# Reshaping a nanobody against the FtsQ POTRA domain

The target is the POTRA domain of cell division protein FtsQ from Chloroflexus aurantiacus.

Target sequence: FRVQTVEVVGAEFLSPERIVAAVPLRGLPIWLVDEEQAVAPLLTSPFVEEARLTLSLPDRARIVIVER

Starting nanobody, numbered sequentially along the chain: DVQLVESGGGLVQPGGSLRLSCAASGFTSSIAKMGWFRQAPGKEREFIGAINRGGDSKYYAVSEKGRFTISRDNSKNTLYLQMNSLRPEDTAVYYCAASLDKELDTLREGSFDYWGQGTLVTVSS

The two are predicted to dock like this:
Amino acid sequence: FRVQTVEVVGAEFLSPERIVAAVPLRGLPIWLVDEEQAVAPLLTSPFVEEARLTLSLPDRARIVIVER
Amino acid sequence: DVQLVESGGGLVQPGGSLRLSCAASGFTSSIAKMGWFRQAPGKEREFIGAINRGGDSKYYAVSEKGRFTISRDNSKNTLYLQMNSLRPEDTAVYYCAASLDKELDTLREGSFDYWGQGTLVTVSS
């Protein structure tokens, strides 16, 4: 079970493609991904209020962003 | 010569489901990104979701709360929107949009170069 599909929810002003690039998940085994550590780079942005990662079998990752 | 044609709109009861399709034709280059927007009477056009060329990155507005799923079939140059748990507030004209650019700056209507004519979805008992 490896990450193949990445979904981004809530990116209105931030570049959605840069968000995906900042959290490089594709190809990683789902059970090896630390959800909190994976989104930590997003939280360094002054434009991100919250970021959360949810993993769903067999291959989906969902990043929910709350912009400031 | 470039054309986007939406289909699948209609009347549906609250709580129902509907799948919209958008057929793309006349493109001389591969379509990089496609998306769905909607416009309710008296309101501004609203972003619903978008998908990249490979189909492996999907982007959604917060307002949809997981009720809608975007997908594409590149062999048919067709974009889909699966809408579940429909509410009267989802009544709108739904538009397909496409971009040939390699990277989206934002998910706003200005980032999309081509637009369909729209398909009406009415959610009412």
């Amino acid at each position: 079970f490896r990450v193949q599909t990445v979904e981004v929810v809530g990116a209105e002003f931030l570049s959605p493609e840069r968000i995906v690039a900042a959290v490089p998940l594709r190809g990683l085994p789902i059970w090896l991904v630390d959800e909190e550590q994976a989104v930590a780079p997003l939280l360094t942005s002054p434009f991100v209020e919250e970021a959360r990662l949810t993993l769903s079998l067999p291959d989906r990752a969902r990043i929910v962003i709350v912009e400031r | 010569d470039v054309q986007l044609v939406e289909s699948g709109g209609g009347l549906v009861q609250p709580g129902g489901s509907l799948r919209l399709s958008c057929a793309a034709s006349g493109f001389t280059s591969s379509i990089a990104k496609m998306g769905w927007f909607r416009q309710a009477p008296g309101k501004e056009r609203e972003f619903i979701g978008a998908i990249n060329r490979g189909g492996d990155s999907k982007y959604y507005a917060v307002s949809e709360k997981g009720r809608f799923t975007i997908s594409r079939d590149n062999s048919k140059n067709t974009l889909y929107l699966q809408m579940n748990s429909l509410r009267p507030e989802d009544t709108a004209v739904y538009y397909c949009a496409a971009s040939l650019d390699k990277e989206l700056d934002t998910l706003r209507e200005g980032s999309f170069d081509y637009w369909g004519q729209g398909t009406l979805v009415t959610v009412s008992s």

All structures and changes in binding described here are computed predictions, and none has been checked by experiment.

## CDR2 and CDR3, from target Arg26 to Phe13

The first variant is Ser57Arg/Asp105Glu. In the parent, meaning the best design so far, Ser57 in CDR2 hydrogen-bonds to target Arg26, and Asp105 in CDR3 grazes target Ser15 and Pro16. This is one to drop, as it is predicted to bind worse. It has no reliable pose, but an arginine beside target Arg26 plausibly causes charge repulsion.

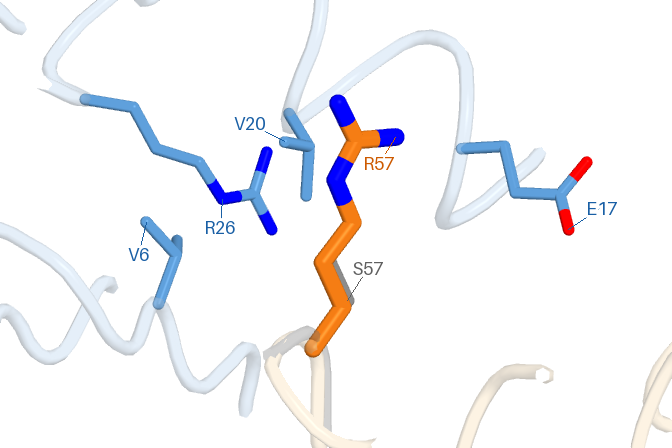
Ser57Arg overlaid on the parent's pose, with the old side chain gray, the new one orange, and target Val6, Glu17, Val20 and Arg26 blue. The close-ups each come from a single predicted structure, whose polar contacts are dashed; the text follows the consensus of the predictions, so the two can differ.

Asp56Gln/Arg108Ser alters both loops. Asp56 forms a salt bridge with target Arg26 and a backbone hydrogen bond with target Val6, while Arg108 rests against target Phe13. This binder is modelled to engage less tightly than the parent. Its placement is uncertain; losing either the charge pair or arginine's long side chain could be responsible.

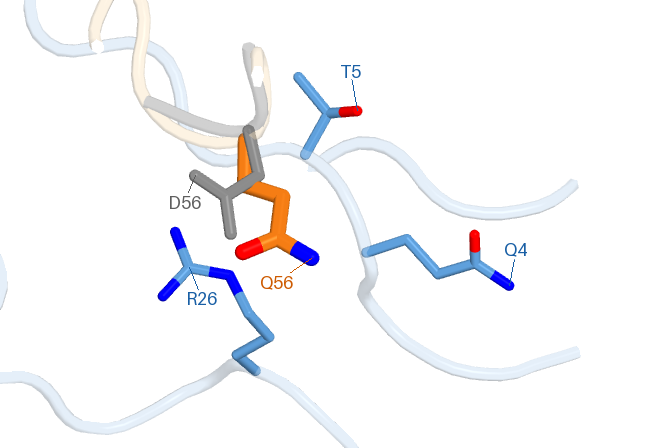
Asp56Gln beside target Gln4, Thr5 and Arg26.

Ser57Lys/Lys102Arg/Thr106Ser replaces the serine bonded to target Arg26 and two CDR3 residues: Lys102 brushes target Glu17, and Thr106 skims target Glu12 and Phe13. Predicted engagement wanes. No dependable contacts emerge, though positive charge at position 57 is again a suspect.

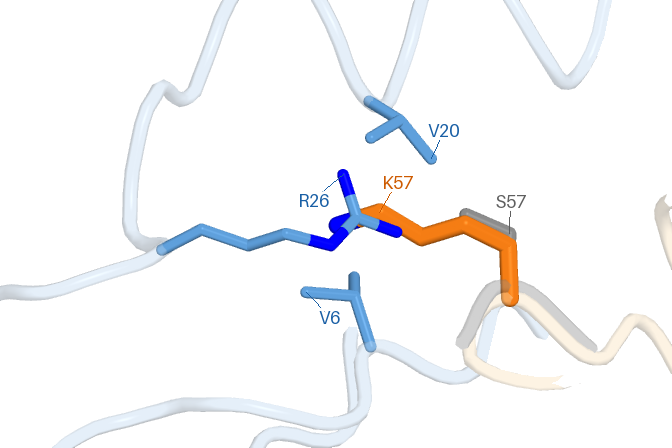
Ser57Lys on the parent's pose, near target Val6, Val20 and Arg26.

In Tyr59Phe/Lys102Gly, the original tyrosine lies against target Val8 and Pro16, and the lysine just reaches target Glu17. The variant is predicted to bind about as well, and the parent stays. Phe59 keeps both contacts and adds target Val20, while Gly102 makes no lasting contact. The ring at 59 seems to matter more than its hydroxyl.

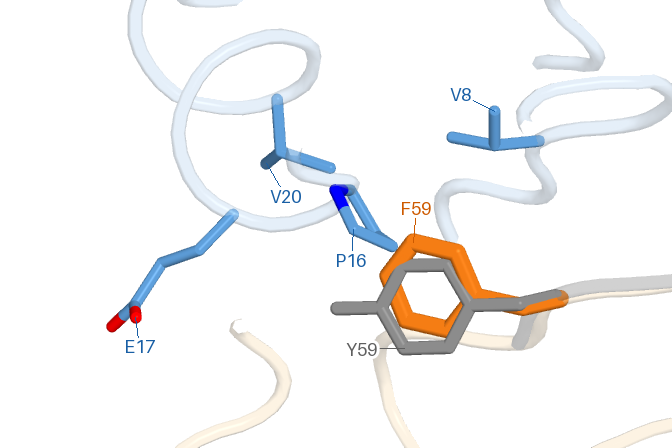
Tyr59Phe among target Val8, Pro16, Glu17 and Val20.

## The charged contacts and the paired strand

Lys33Asn/Asp56Trp changes two salt-bridging residues: Lys33 in CDR1 pairs with target Glu17, and Asp56 with target Arg26. I'd call it a predicted loser for binding. The model cannot place it with confidence, perhaps because both charge pairs disappear with nothing suitable replacing them.

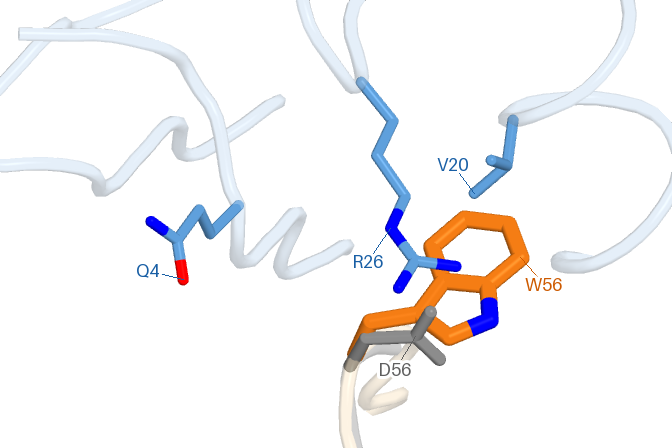
Asp56Trp near target Gln4, Val20 and Arg26.

Next is Lys58Val/Leu107Phe/Arg108Ile. Lys58 pairs its backbone with target strand residues Val6 and Val8 and lies against target Glu7. Leu107 touches target Pro16, and Arg108 target Phe13. The variant is dropped, with weaker computed binding. Without a trustworthy pose the cause is unclear, though removing two positive charges near an acidic surface may contribute.

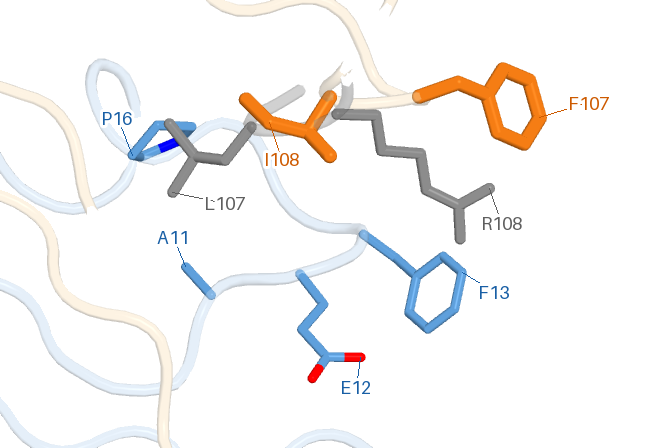
Leu107Phe and Arg108Ile on the parent's pose, with target Ala11, Glu12, Phe13 and Pro16.

Lys58His/Arg108Val again replaces the residues lying against target Glu7 and Phe13. The resulting binder is expected to hold less tightly than the parent. Its contacts are unresolved, but one or both sites may prefer a long, basic side chain.

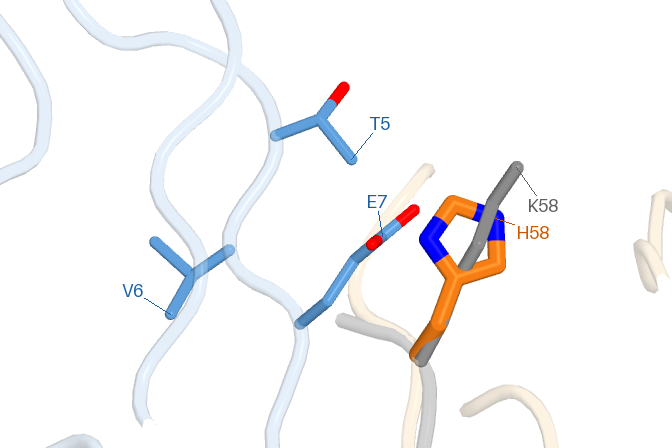
Lys58His overlaid on the parent's pose, beside target Thr5, Val6 and Glu7.

## Around target Pro16 and the neighboring strand

Lys33Tyr/Leu104Ile changes two partners of target Glu17, which Lys33 holds by a salt bridge and Leu104 by a backbone hydrogen bond. Predicted engagement intensifies greatly, and this variant becomes the parent.

Tyr33 both hydrogen-bonds to target Glu17 and packs against it, while Ile104 meets target Pro16. Two framework contacts go, those of Tyr60 with target Val9 and Val62 with target Gly10. Added packing around a retained polar contact probably outweighs these losses, although neither substitution can be credited alone.

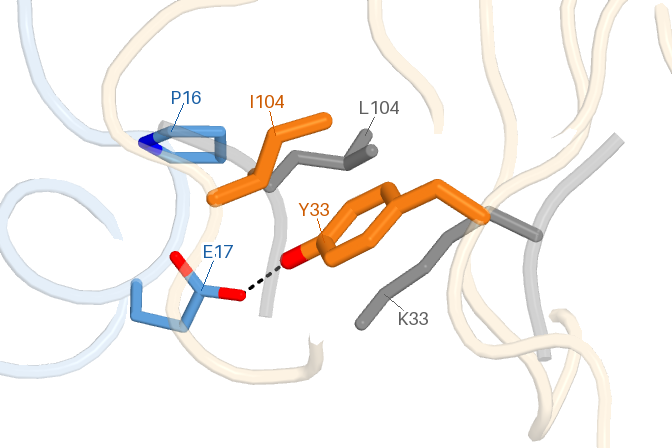
Lys33Tyr and Leu104Ile with target Pro16 and Glu17.

Thr106Phe/Leu107Lys starts from this new parent, where Thr106 leans on target Phe13 and Leu107 on target Pro16. The variant is predicted to bind far worse. No convincing pose results. Lysine may suit the nonpolar proline ring poorly, and phenylalanine may crowd position 106.

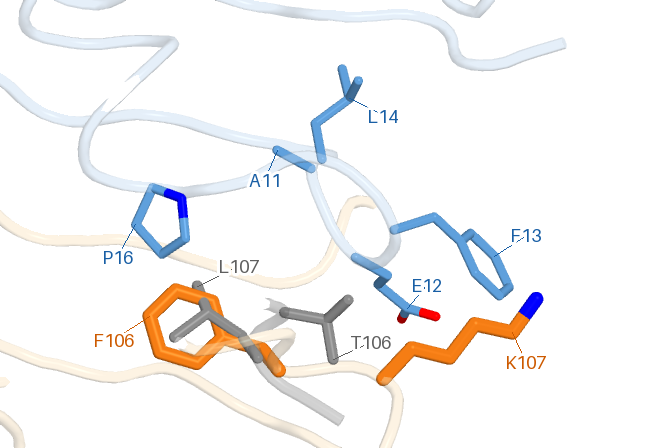
Thr106Phe and Leu107Lys on the parent's pose, near target Glu12, Phe13, Leu14 and Pro16.

Lys58Asn/Tyr59Met edits CDR2. Lys58 now lies against target Thr5 and Glu7, while Tyr59 covers target Val8 and Pro16 and hydrogen-bonds to that proline's backbone. On the prediction, I'd call this a heavy loser. The new geometry is uncertain, but neither replacement is likely to reproduce the old side chain's packing.

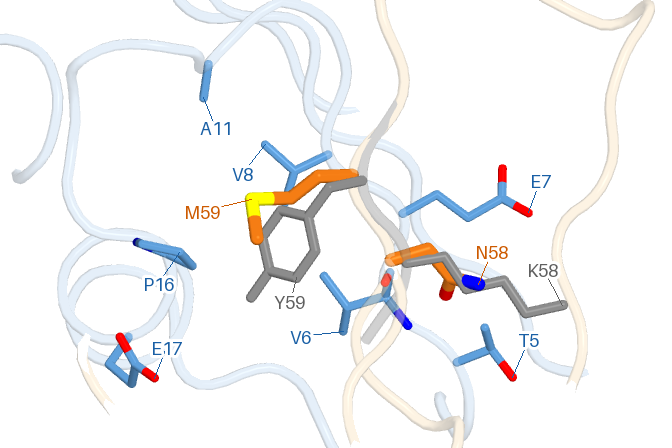
Lys58Asn and Tyr59Met on the parent's pose, along target Thr5, Glu7, Val8 and Pro16.

In Tyr33Ile/Glu103Asp/Leu107Phe, the old Tyr33 bonds to target Glu17, Glu103 scarcely meets the same residue, and Leu107 contacts target Pro16. This one is dropped, as modelled binding is far worse. It yields no firm pose. Isoleucine cannot supply tyrosine's hydrogen bond, and phenylalanine at 107, now in two losing variants, may be too bulky.

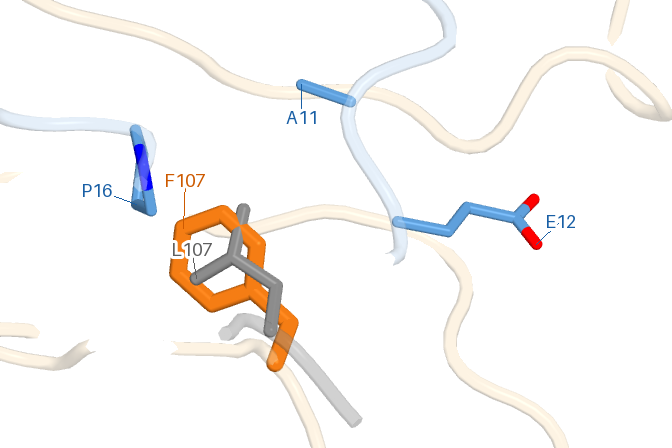
Leu107Phe near target Ala11, Glu12 and Pro16.

Lys58Leu/Lys102Gly replaces the lysine lying along target Thr5 and Glu7 and the one grazing target Glu17. This binder is predicted to engage less tightly than the parent. Leu58 preserves the backbone pairing and the contact with target Glu7 but loses target Thr5, while Val62 picks up target Val9. Since Lys102Gly appeared earlier in a neutral variant, suspicion falls on position 58, where lysine's charge may complement target Glu7.

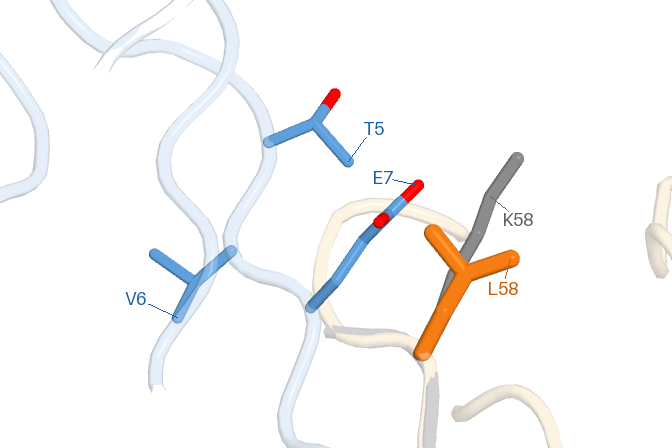
Lys58Leu beside target Thr5, Val6 and Glu7.

## The surface at target Val6, Val20 and Arg26

Ser57Val/Lys58Trp/Tyr59Val rewrites three neighbors, which contact target Arg26, the target strand, and target Val8 and Pro16, respectively. Computed engagement wanes sharply. The binder cannot be placed reliably; losing the lysine at 58 or the ring at 59 would fit the earlier results.

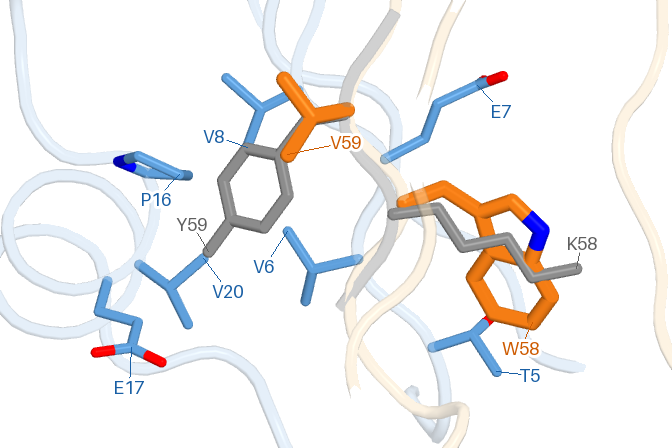
Lys58Trp and Tyr59Val on the parent's pose, facing target Thr5, Glu7, Val8, Pro16 and Val20.

In Ser57Phe/Lys102Pro/Ile104Leu, the outgoing serine bonds to target Arg26, the lysine brushes target Glu17, and the isoleucine touches target Pro16. The variant is predicted to bind better and becomes the parent.

Phe57 nestles against target Val6, Val20 and Arg26. The restored Leu104 touches target Pro16 and makes a backbone hydrogen bond to target Ser15. Pro102 stays peripheral, and framework Phe47 gains contact with target Glu12. Although the substitutions are not separated, a neutral ring covering two valines and an arginine plausibly offers more than serine's hydrogen bond did.

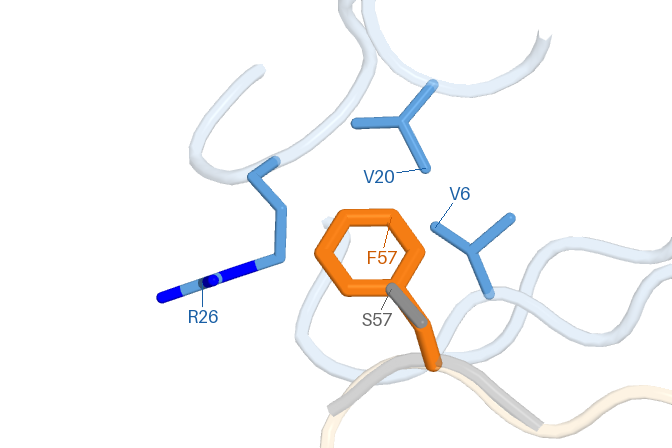
Ser57Phe with target Val6, Val20 and Arg26.

## CDR3 along target Glu12 to Glu17

Pro102Ser/Glu103Gly/Arg108Asp changes two residues at the fringe of target Glu17, plus the arginine now lying against target Glu12 and Phe13. I'd call it a loser by a wide predicted margin. Ser102 and Gly103 remain marginal, while Asp108 loses target Phe13 and hardly reaches target Glu12. Lost packing and repulsion between acids are likely causes, though a more flexible loop could also cost something.

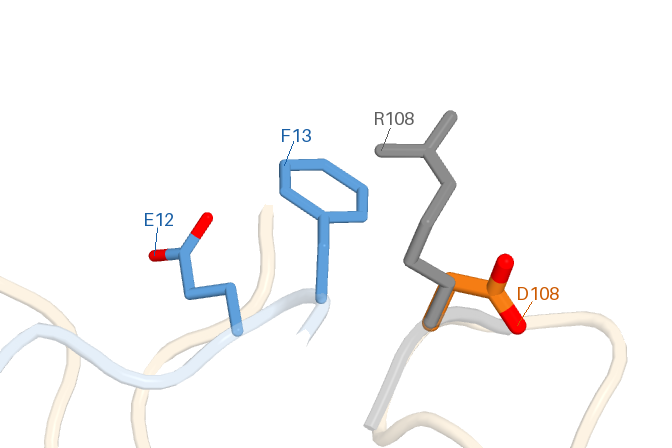
Arg108Asp beside target Glu12 and Phe13.

In Thr106Ser/Glu109Pro, the threonine rests on target Phe13, and the glutamate has no consistent partner on the target. This variant is a keeper, predicted to bind better, and takes over as parent. Ser106 retains target Phe13, Pro109 makes no stable contact, and Leu107 gains packing against target Glu12. These contacts explain little. Proline may steady the loop, or removing a negative charge may help near an acidic target surface.

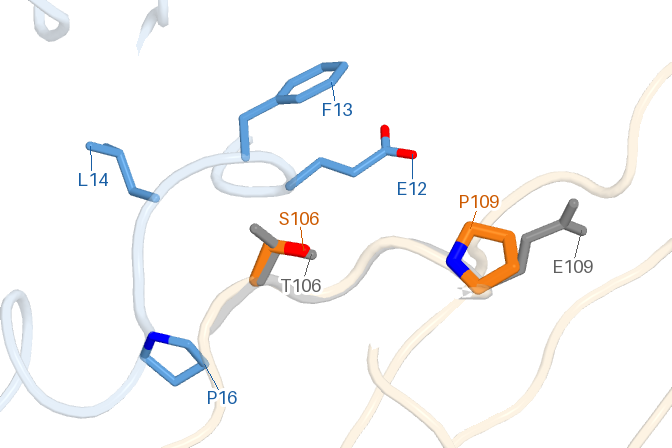
Thr106Ser and Glu109Pro with target Glu12, Phe13, Leu14 and Pro16.

Tyr33Ile/Leu104Ala replaces two residues that now touch target Pro16; Tyr33 also hydrogen-bonds to target Glu17, and Leu104's backbone to target Ser15. This binder is modelled to engage less tightly than the parent. Ile33 keeps its packing but loses its hydrogen bond, while Ala104 does the reverse. The binder's Glu103 also presses against the like-charged target Glu17. Any of these changes could contribute.

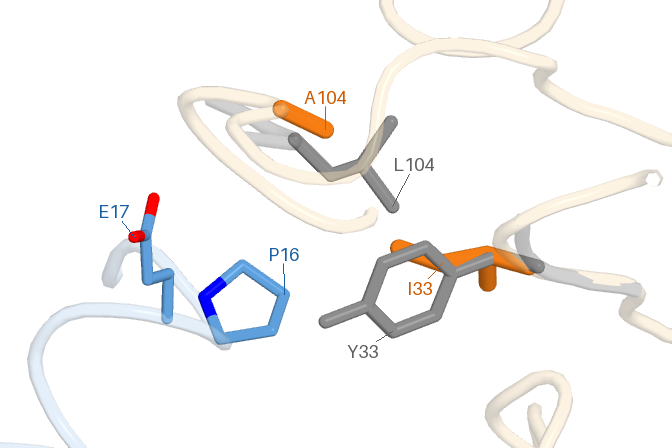
Tyr33Ile and Leu104Ala near target Pro16 and Glu17.

## The whole interface

The best design overall is Lys33Tyr/Ser57Phe/Lys102Pro/Thr106Ser/Glu109Pro. It has a confidently modelled interface and is predicted to bind far better than the starting nanobody.

Final sequence: DVQLVESGGGLVQPGGSLRLSCAASGFTSSIAYMGWFRQAPGKEREFIGAINRGGDFKYYAVSEKGRFTISRDNSKNTLYLQMNSLRPEDTAVYYCAASLDPELDSLRPGSFDYWGQGTLVTVSS

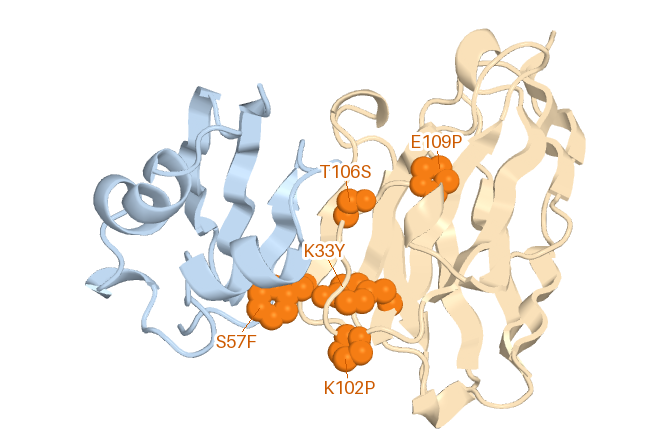
The final complex, with the target pale blue, the binder pale orange, and side chains that differ from the start as orange spheres.

The predictions favor a binder whose backbone at 56, 58 and 60 pairs with target Val6, Val8 and Gly10. Along that stretch they favor aspartate at 56 for target Arg26, phenylalanine at 57 over target Val6 and Val20, lysine at 58, and an aromatic ring at 59 against target Val8 and Pro16.

Around target Pro16, they favor leucines at 104 and 107, and a tyrosine at 33 that also hydrogen-bonds to target Glu17. The CDR3 backbone bonds to target Glu12 and Ser15, with a small residue at 106 against target Phe13. Arginine at 108 touches the same ring and forms a salt bridge with target Glu12. Prolines are accommodated at 102 and 109.

Because substitutions came in groups, each preference is an inference. With that caution, the predictions argue against positive charge at 57, lysine or phenylalanine at 107, an acidic or short side chain at 108, and giving up the rings at 33 and 59.